# Mutating an antibody Fv against a PTS sugar transporter subunit IIA

The starting design was an antibody Fv set against PTS sugar transporter subunit IIA from a Gammaproteobacteria bacterium. Every structure and binding effect described here was computed, and none was measured.

Target: MAHNEFLHVVIRFETIFTPVTVRFVHNCQSRKSALQHSAQIIHQERKSIDSRKLLEKLTEREELACTVIDDTRVALPHCRLEECSTPIGALLRFKPDVPFGNAGAVTLAFTLVVPVETDDDHLQILKTIAMVCSDPSQLGELLEARSPTSLRDTFLSFARQIE

Starting design: VH: EVQLVESGGGLVQPGGSLRLSCAASGFTSNRYSIHWVRQAPGKGLEWVAVVYPLFGIINYADSVKGRFTISADTSKNTAYLQMNSLRAEDTAVYYCSRIPITPSNSFDYWGQGTLVTVSS VL: DIQMTQSPSSLSASVGDRVTITCRASQDIGNYLAWYQQKPGKAPKLLIYSADNLESGVPSRFSGSRSGTDFTLTISSLQPEDFATYYCQQSIEYSTDVTFGQGTKVEIK

Here is the predicted structure of the unmutated complex.
Amino acid sequence: MAHNEFLHVVIRFETIFTPVTVRFVHNCQSRKSALQHSAQIIHQERKSIDSRKLLEKLTEREELACTVIDDTRVALPHCRLEECSTPIGALLRFKPDVPFGNAGAVTLAFTLVVPVETDDDHLQILKTIAMVCSDPSQLGELLEARSPTSLRDTFLSFARQIE
Amino acid sequence: EVQLVESGGGLVQPGGSLRLSCAASGFTSNRYSIHWVRQAPGKGLEWVAVVYPLFGIINYADSVKGRFTISADTSKNTAYLQMNSLRAEDTAVYYCSRIPITPSNSFDYWGQGTLVTVSS
Amino acid sequence: DIQMTQSPSSLSASVGDRVTITCRASQDIGNYLAWYQQKPGKAPKLLIYSADNLESGVPSRFSGSRSGTDFTLTISSLQPEDFATYYCQQSIEYSTDVTFGQGTKVEIK
Repeated sequence: MAHNEFLHVVIRFETIFTPVTVRFVHNCQSRKSALQHSAQIIHQERKSIDSRKLLEKLTEREELACTVIDDTRVALPHCRLEECSTPIGALLRFKPDVPFGNAGAVTLAFTLVVPVETDDDHLQILKTIAMVCSDPSQLGELLEARSPTSLRDTFLSFARQIE
Repeated sequence: EVQLVESGGGLVQPGGSLRLSCAASGFTSNRYSIHWVRQAPGKGLEWVAVVYPLFGIINYADSVKGRFTISADTSKNTAYLQMNSLRAEDTAVYYCSRIPITPSNSFDYWGQGTLVTVSS
Repeated sequence: DIQMTQSPSSLSASVGDRVTITCRASQDIGNYLAWYQQKPGKAPKLLIYSADNLESGVPSRFSGSRSGTDFTLTISSLQPEDFATYYCQQSIEYSTDVTFGQGTKVEIK
């Protein structure tokens, strides 16, 4: 992809997926529980975001249309919140995979919360995650990470290559 | 094979409503943005609206904001354009088309179009 | 909003002529510009993407170029099947904005 620095904002993914918000989760049994884990972890990193309200918004969004990226076992749960001042997310890896409705089971969930007014940054963040996860080699390396730190570092490295 | 098929066009009075459908086959719509592009008789192409089914991101041309609603049903691999408060200037052939969400910004496949005529 | 100013609105040419069509963007759009060909009663067909990349199956007599915010579609030797209307289109990679130029009708002289 030709780089066009003056046409988009540089996304600092290290501020979105922090050491606190990247976790391995075992024996998560449902989509609701997966979204609840994400909401709790995001609240832990940013107290201004209420976990119950976040769970509600994530659930409403997911019920409208499933966020699983076809053929990847990755979900991109996301929503807008008024209480959100800058983008923040959670990256969870599940063992075993978690059912995400009729779209099948997922091993990774990238949960993203953005401010209500941020359209272009929202699209850029989500497209970058989808590009990494749609590359079979990059996705394979994400799935092979042995720790939350390694998972985070691997994703950040690939995201920087796309930008 | 990739196909996009529009339907739902017809004759409608000013102030009326129509719902257009864009049925996709040969690809999954959540890997693409789905667009409506219209062309009034003898005129150029005008972009109308976009939906990113995977991201739930939607936008509209200023000329249709507040009157048209784009949506997608990923279970049916179909996008919709609900057109309300129709005006004579909305008369056009309506095409649906797609742009890959990674990494292209061009319309690679187009439907055949469906005619909407808004007339007294 | 990004406006695309396409010129000329029409032109007459003979088979074998070199034809150039220009689009000017109202602001910098990088290389995020495409060119389309449309024949009467048909949907548009993609010719050029990312300013200068030829779409698969499009004859090599078509080419695109960019100088700043000015973009050019060139047909090096016009053929009978090239009489059509041509459109430019912008869509910046990380934006939902899409804009078409007004079109250029290429007619037989």

Antibody residues are marked HC (heavy chain) or LC (light chain) and numbered sequentially along each chain. Unmarked residues belong to the target.

In CDR-H1, HC T28, HC N30 and HC R31 hydrogen-bonded to the target loop around D70. CDR-H2 placed HC L54 against that loop, and HC Y52, HC F55 and HC I57 against the helix carrying L123 and K127. CDR-H3 and CDR-L3 also met this helix, while LC Y32 and LC I92 rested on L7.

Each step was compared with the current lead, initially the starting design.

## Step 1: HC F55L

With HC F55L in CDR-H2, the design was predicted to bind worse. The phenylalanine had nestled among L76, L123, L126, K127 and A130. Leucine kept the backbone hydrogen bond to H78 and still touched L126 and K127, but lost the rest. It was probably too small to fill this largely hydrophobic site.

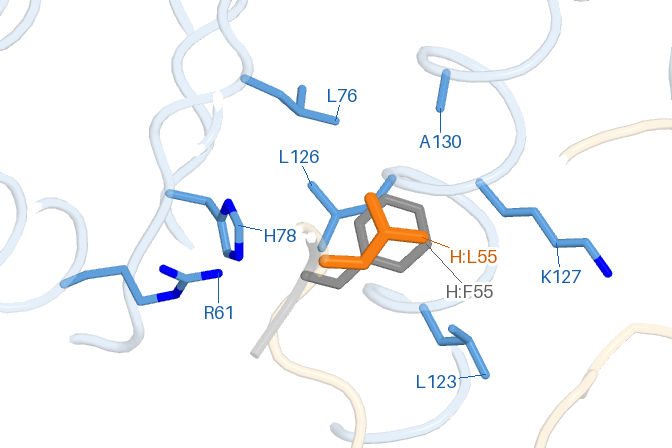
HC F55L near target L76, H78, L123, L126, K127 and A130, with the old side chain gray, the new one orange and target residues blue. Each close-up shows one of several predicted models, with close polar atoms joined by dashes; a bond that most other predictions lack is treated as absent in the text.

## Step 2: HC P53H

HC P53H, also in CDR-H2, left predicted affinity about the same. Proline and histidine both merely grazed R61 and A65, which may explain why such different side chains were interchangeable. The mutation was not kept.

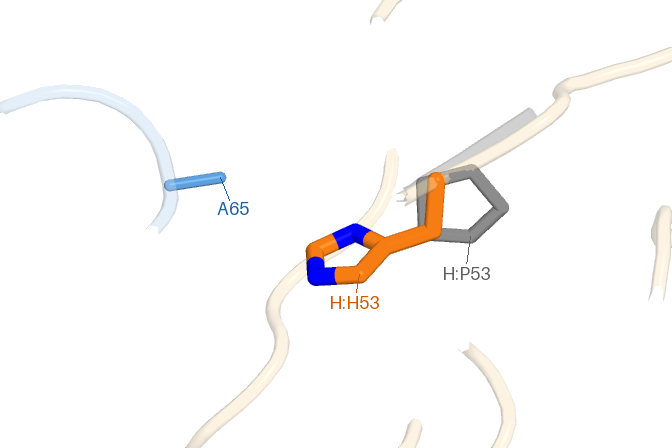
HC P53H beside target A65.

## Step 3: LC I29T

The calculation was essentially indifferent to LC I29T in CDR-L1. Isoleucine had brushed L7, and threonine brushed F6 instead. Elsewhere K127 lost its bonds to LC E93 and HC I101 but gained one to HC N105, perhaps in compensation. The lead stayed unchanged.

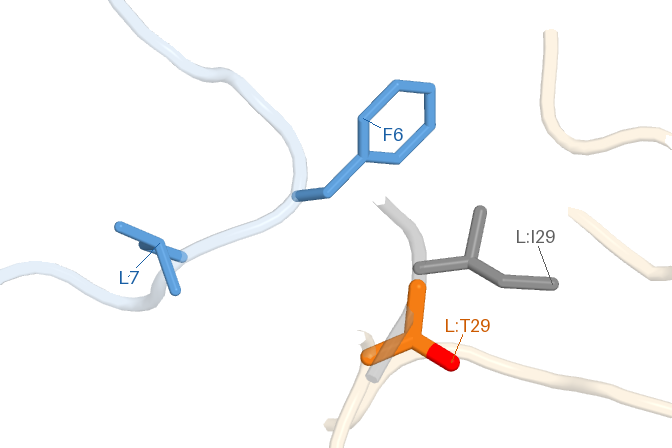
LC I29T with target F6 and L7.

## Step 4: HC F55V

HC F55V was strongly disfavored by the calculation. No reliable binding arrangement emerged, so valine's contacts could not be read. Being shorter than leucine, it would presumably have left even more of the space between L76 and the helix empty.

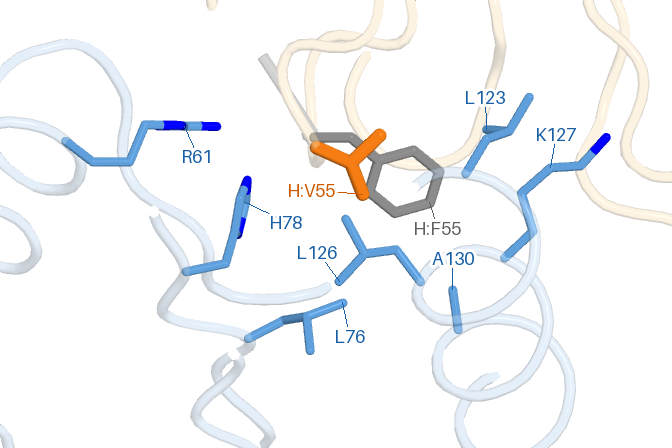
HC F55V among target L76, H78, L123, L126, K127 and A130.

## Step 5: HC N30P

Placing proline in CDR-H1 through HC N30P was expected to hurt binding. Asparagine had hydrogen-bonded to D70 and the V68 backbone, whereas proline, which has no hydrogen bond donor, hardly reached D70. Contacts with K127 also fell away, suggesting that this polar attachment helped seat the wider interface.

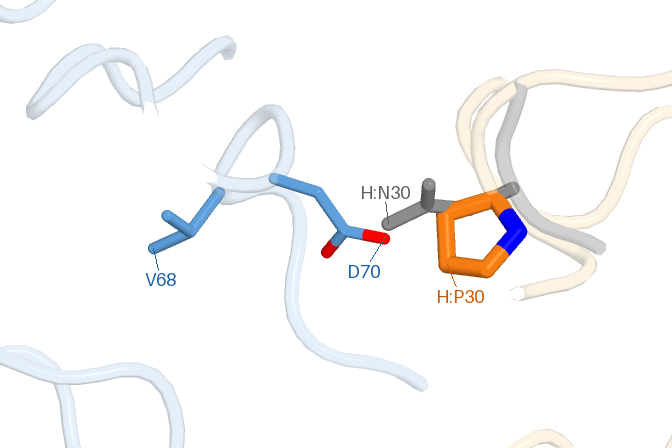
HC N30P next to target V68 and D70.

## Step 6: HC R31K

Predicted affinity barely moved with HC R31K in CDR-H1. Arginine's hydrogen bond to the D70 backbone gave way to lysine lying along D70 and forming a salt bridge with D71. Either positive side chain seemed to suit this acidic loop, and the lead retained arginine.

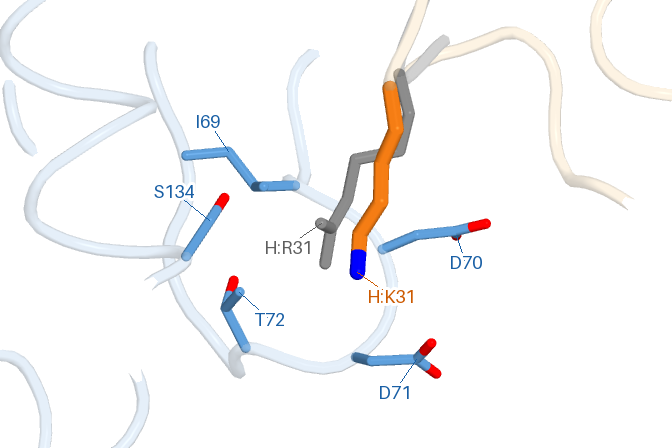
HC R31K with target I69, D70, D71, T72 and S134.

## Step 7: HC Y52R

The HC Y52R variant was predicted to bind far worse. Tyrosine had leaned on L123 from CDR-H2, but with arginine the complex could not be modelled with confidence. A flexible, charged side chain was probably a poor cover for that leucine, especially with the positive K127 nearby.

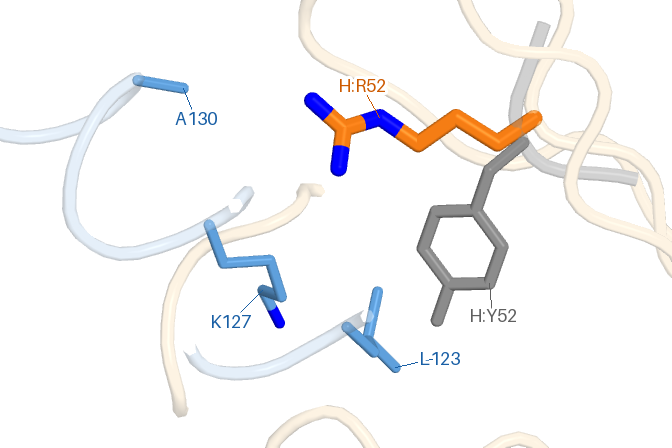
HC Y52R laid onto the earlier design's pose, with target L123, K127 and A130.

## Step 8: LC E93Y

LC E93Y in CDR-L3 lowered predicted affinity. Glutamate had formed a salt bridge with K127, while tyrosine lay against D120 instead. HC I101 also lost its hydrogen bond to K127, and LC Y94 left Q124. Since the salt bridge had vanished without penalty in step 3, the bulky ring may have mattered more than the missing charge.

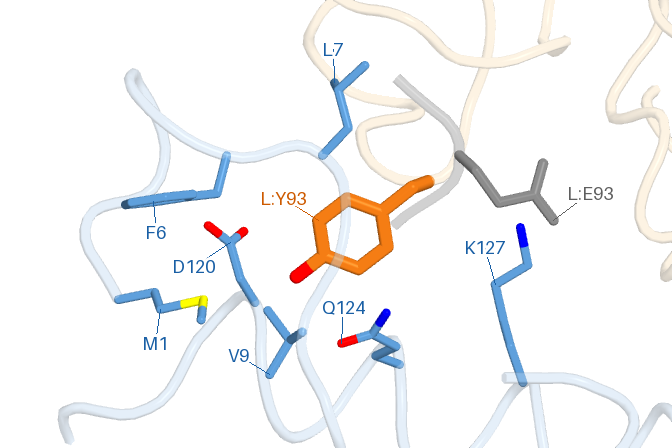
LC E93Y with target residues including D120, Q124 and K127.

## Step 9: HC L54F

Predicted affinity fell sharply with HC L54F in CDR-H2. Leucine had fitted against T67 and I69 while its backbone bonded to R61. The variant had no dependable placement on the target. Phenylalanine is also hydrophobic, so size or shape was the likelier problem.

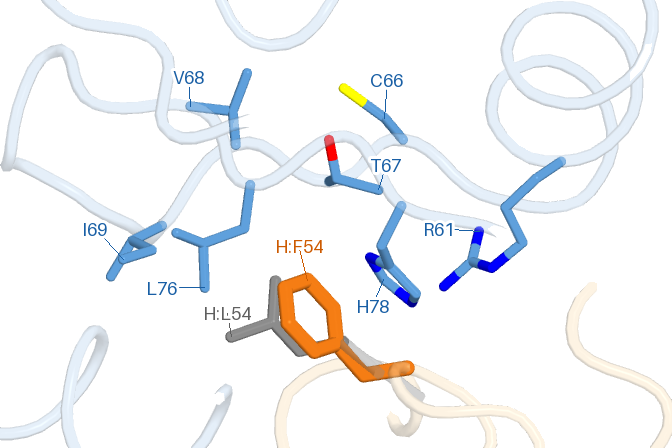
HC L54F beside target R61, T67, V68 and I69.

## Step 10: HC F55M and LC Y94W

Together, HC F55M and LC Y94W were expected to hurt binding greatly. Methionine retained contact only with L126 and K127, losing even the H78 backbone bond. In CDR-L3, tryptophan met L7 in place of tyrosine's partners, Q124 and K127. Both changes reduced contact with the helix, but their shares of the penalty could not be separated.

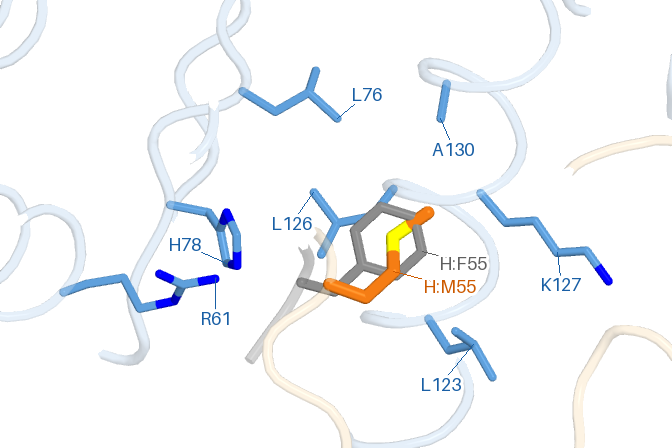
HC F55M with target L76, H78, L123, L126, K127 and A130.

## Step 11: HC P103Y

With HC P103Y in CDR-H3, the design was predicted to bind better and became the current lead. Both proline and tyrosine rested on M131. Elsewhere HC N30 gained a hydrogen bond to the D70 backbone, and HC I101 lost its bond to K127. An aromatic ring can suit methionine, and removing proline can free a loop, but the contacts did not establish the cause.

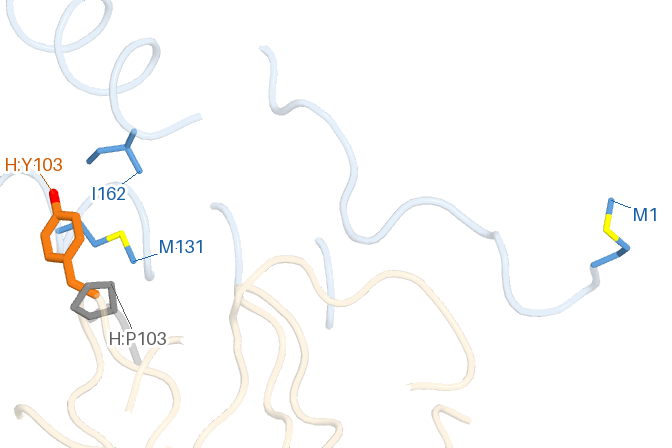
HC P103Y with target M1, M131 and I162.

## Step 12: LC S95G

LC S95G in CDR-L3 gave much lower predicted affinity. Serine had only skimmed L123, glycine made no consistent contact, and the antibody shifted on the target. So faint a contact hardly explains the loss. Glycine's flexibility may have unsettled the loop.

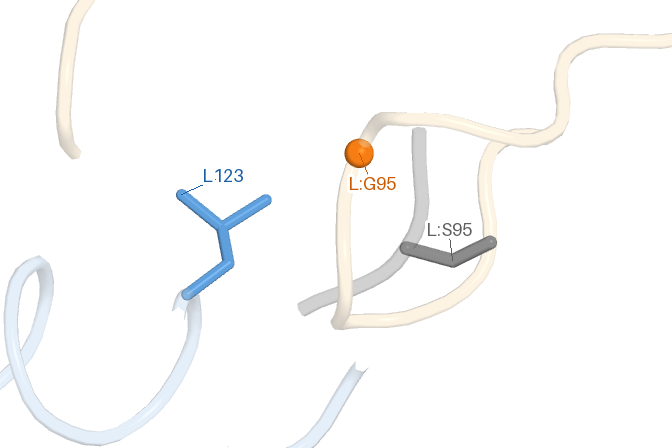
LC S95G near target L123.

## Step 13: HC Y103N and LC Y94F

The calculation favored HC Y103N combined with LC Y94F, and both entered the lead. Asparagine largely gave up tyrosine's contact with M131. Phenylalanine, lacking a hydroxyl, lost the hydrogen bond that LC Y94 had by then formed with T128. It kept Q124 and K127 and added H8 and M131, so it may have taken over covering the methionine. Neither mutation was tested alone.

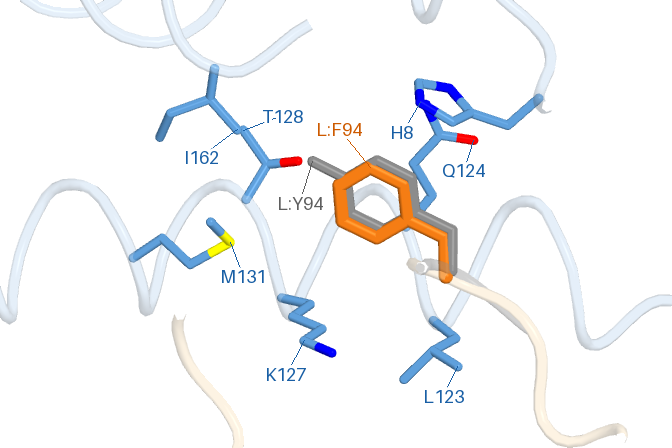
LC Y94F among target H8, Q124, K127, T128 and M131.

## Step 14: HC L54R

For HC L54R, predicted affinity was far lower. The lead's leucine sat against T67 with its backbone bonded to R61, whereas the arginine variant could not be placed reliably. As with phenylalanine, a larger side chain probably did not fit, and here it also brought a charge.

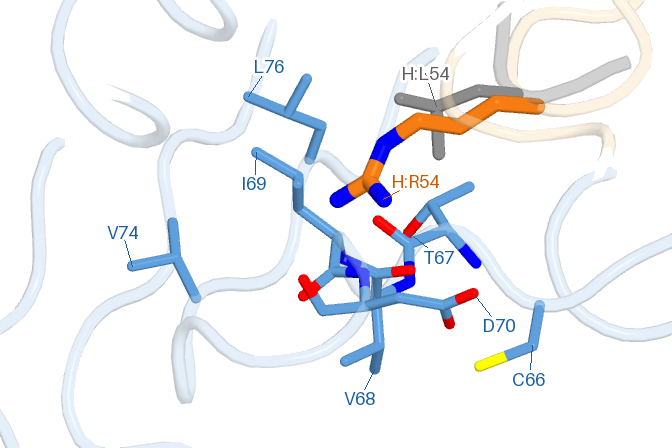
HC L54R laid onto the earlier design's pose, with target T67, V68, I69 and L76.

## Step 15: HC Y52P

HC Y52P was heavily disfavored by the calculation. It removed the ring covering L123 and left the binding mode uncertain. Proline could also have distorted CDR-H2. Taken with the arginine result, this suggested a preference for an aromatic side chain here.

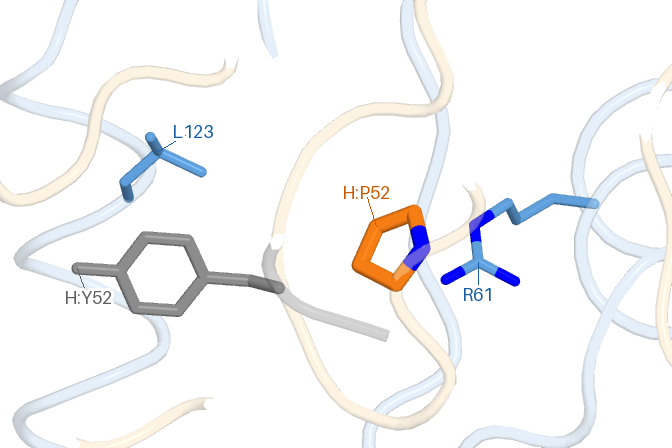
HC Y52P with target R61 and L123.

## Step 16: LC E93L

Predicted affinity rose with LC E93L, which was kept. The salt bridge gave way to a backbone hydrogen bond with K127, and leucine settled against M131. HC I101 and HC N105 also engaged K127, although HC T102 left M131 and HC R31 lost a bond to S134. Leucine plausibly supplied hydrophobic contact where the bulkier tyrosine had gone toward D120, though the two were tested in different leads.

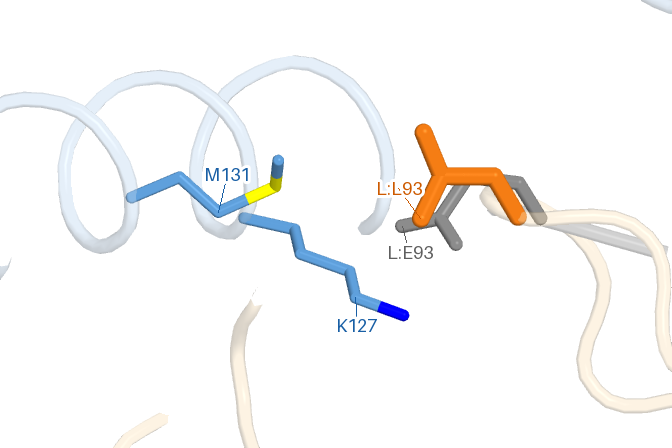
LC E93L beside target K127 and M131.

## The final design

The best design carried HC P103N, LC E93L and LC Y94F relative to the start. It was predicted to bind far better, and its interface was modelled with confidence.

Final design: VH: EVQLVESGGGLVQPGGSLRLSCAASGFTSNRYSIHWVRQAPGKGLEWVAVVYPLFGIINYADSVKGRFTISADTSKNTAYLQMNSLRAEDTAVYYCSRIPITNSNSFDYWGQGTLVTVSS VL: DIQMTQSPSSLSASVGDRVTITCRASQDIGNYLAWYQQKPGKAPKLLIYSADNLESGVPSRFSGSRSGTDFTLTISSLQPEDFATYYCQQSILFSTDVTFGQGTKVEIK

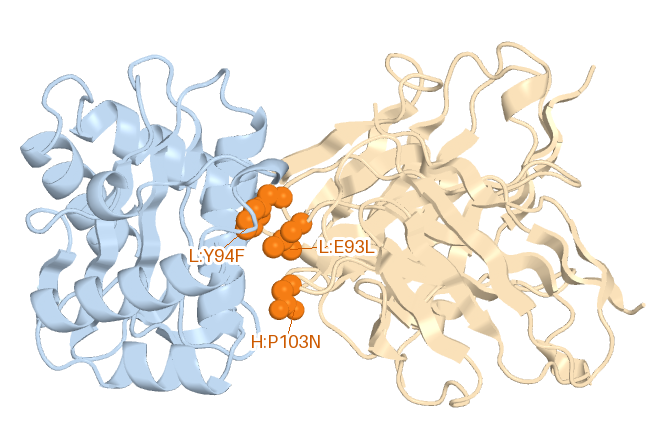
The final complex, with the target pale blue, the antibody pale orange and the side chains that differ from the start as orange spheres.

## What this target wants from a binder

The predictions favored a closely fitted hydrophobic CDR-H2: aromatic HC F55 between L76 and the helix, aromatic HC Y52 over L123, and aliphatic HC L54 against T67 and I69. They disfavored smaller side chains at HC 55, larger ones at HC 54, and arginine or proline at HC 52.

At the acidic D70 loop, they favored the hydrogen-bonding HC N30 over proline and accepted arginine or lysine at HC 31.

Around K127 and M131, they favored nonpolar contact supported by hydrogen bonds, with no need for a salt bridge. That meant leucine at LC 93 and, as a pair, phenylalanine at LC 94 with asparagine at HC 103. The calculations argued against tyrosine at LC 93 and glycine at LC 95, the latter showing that a residue with little target contact could still matter.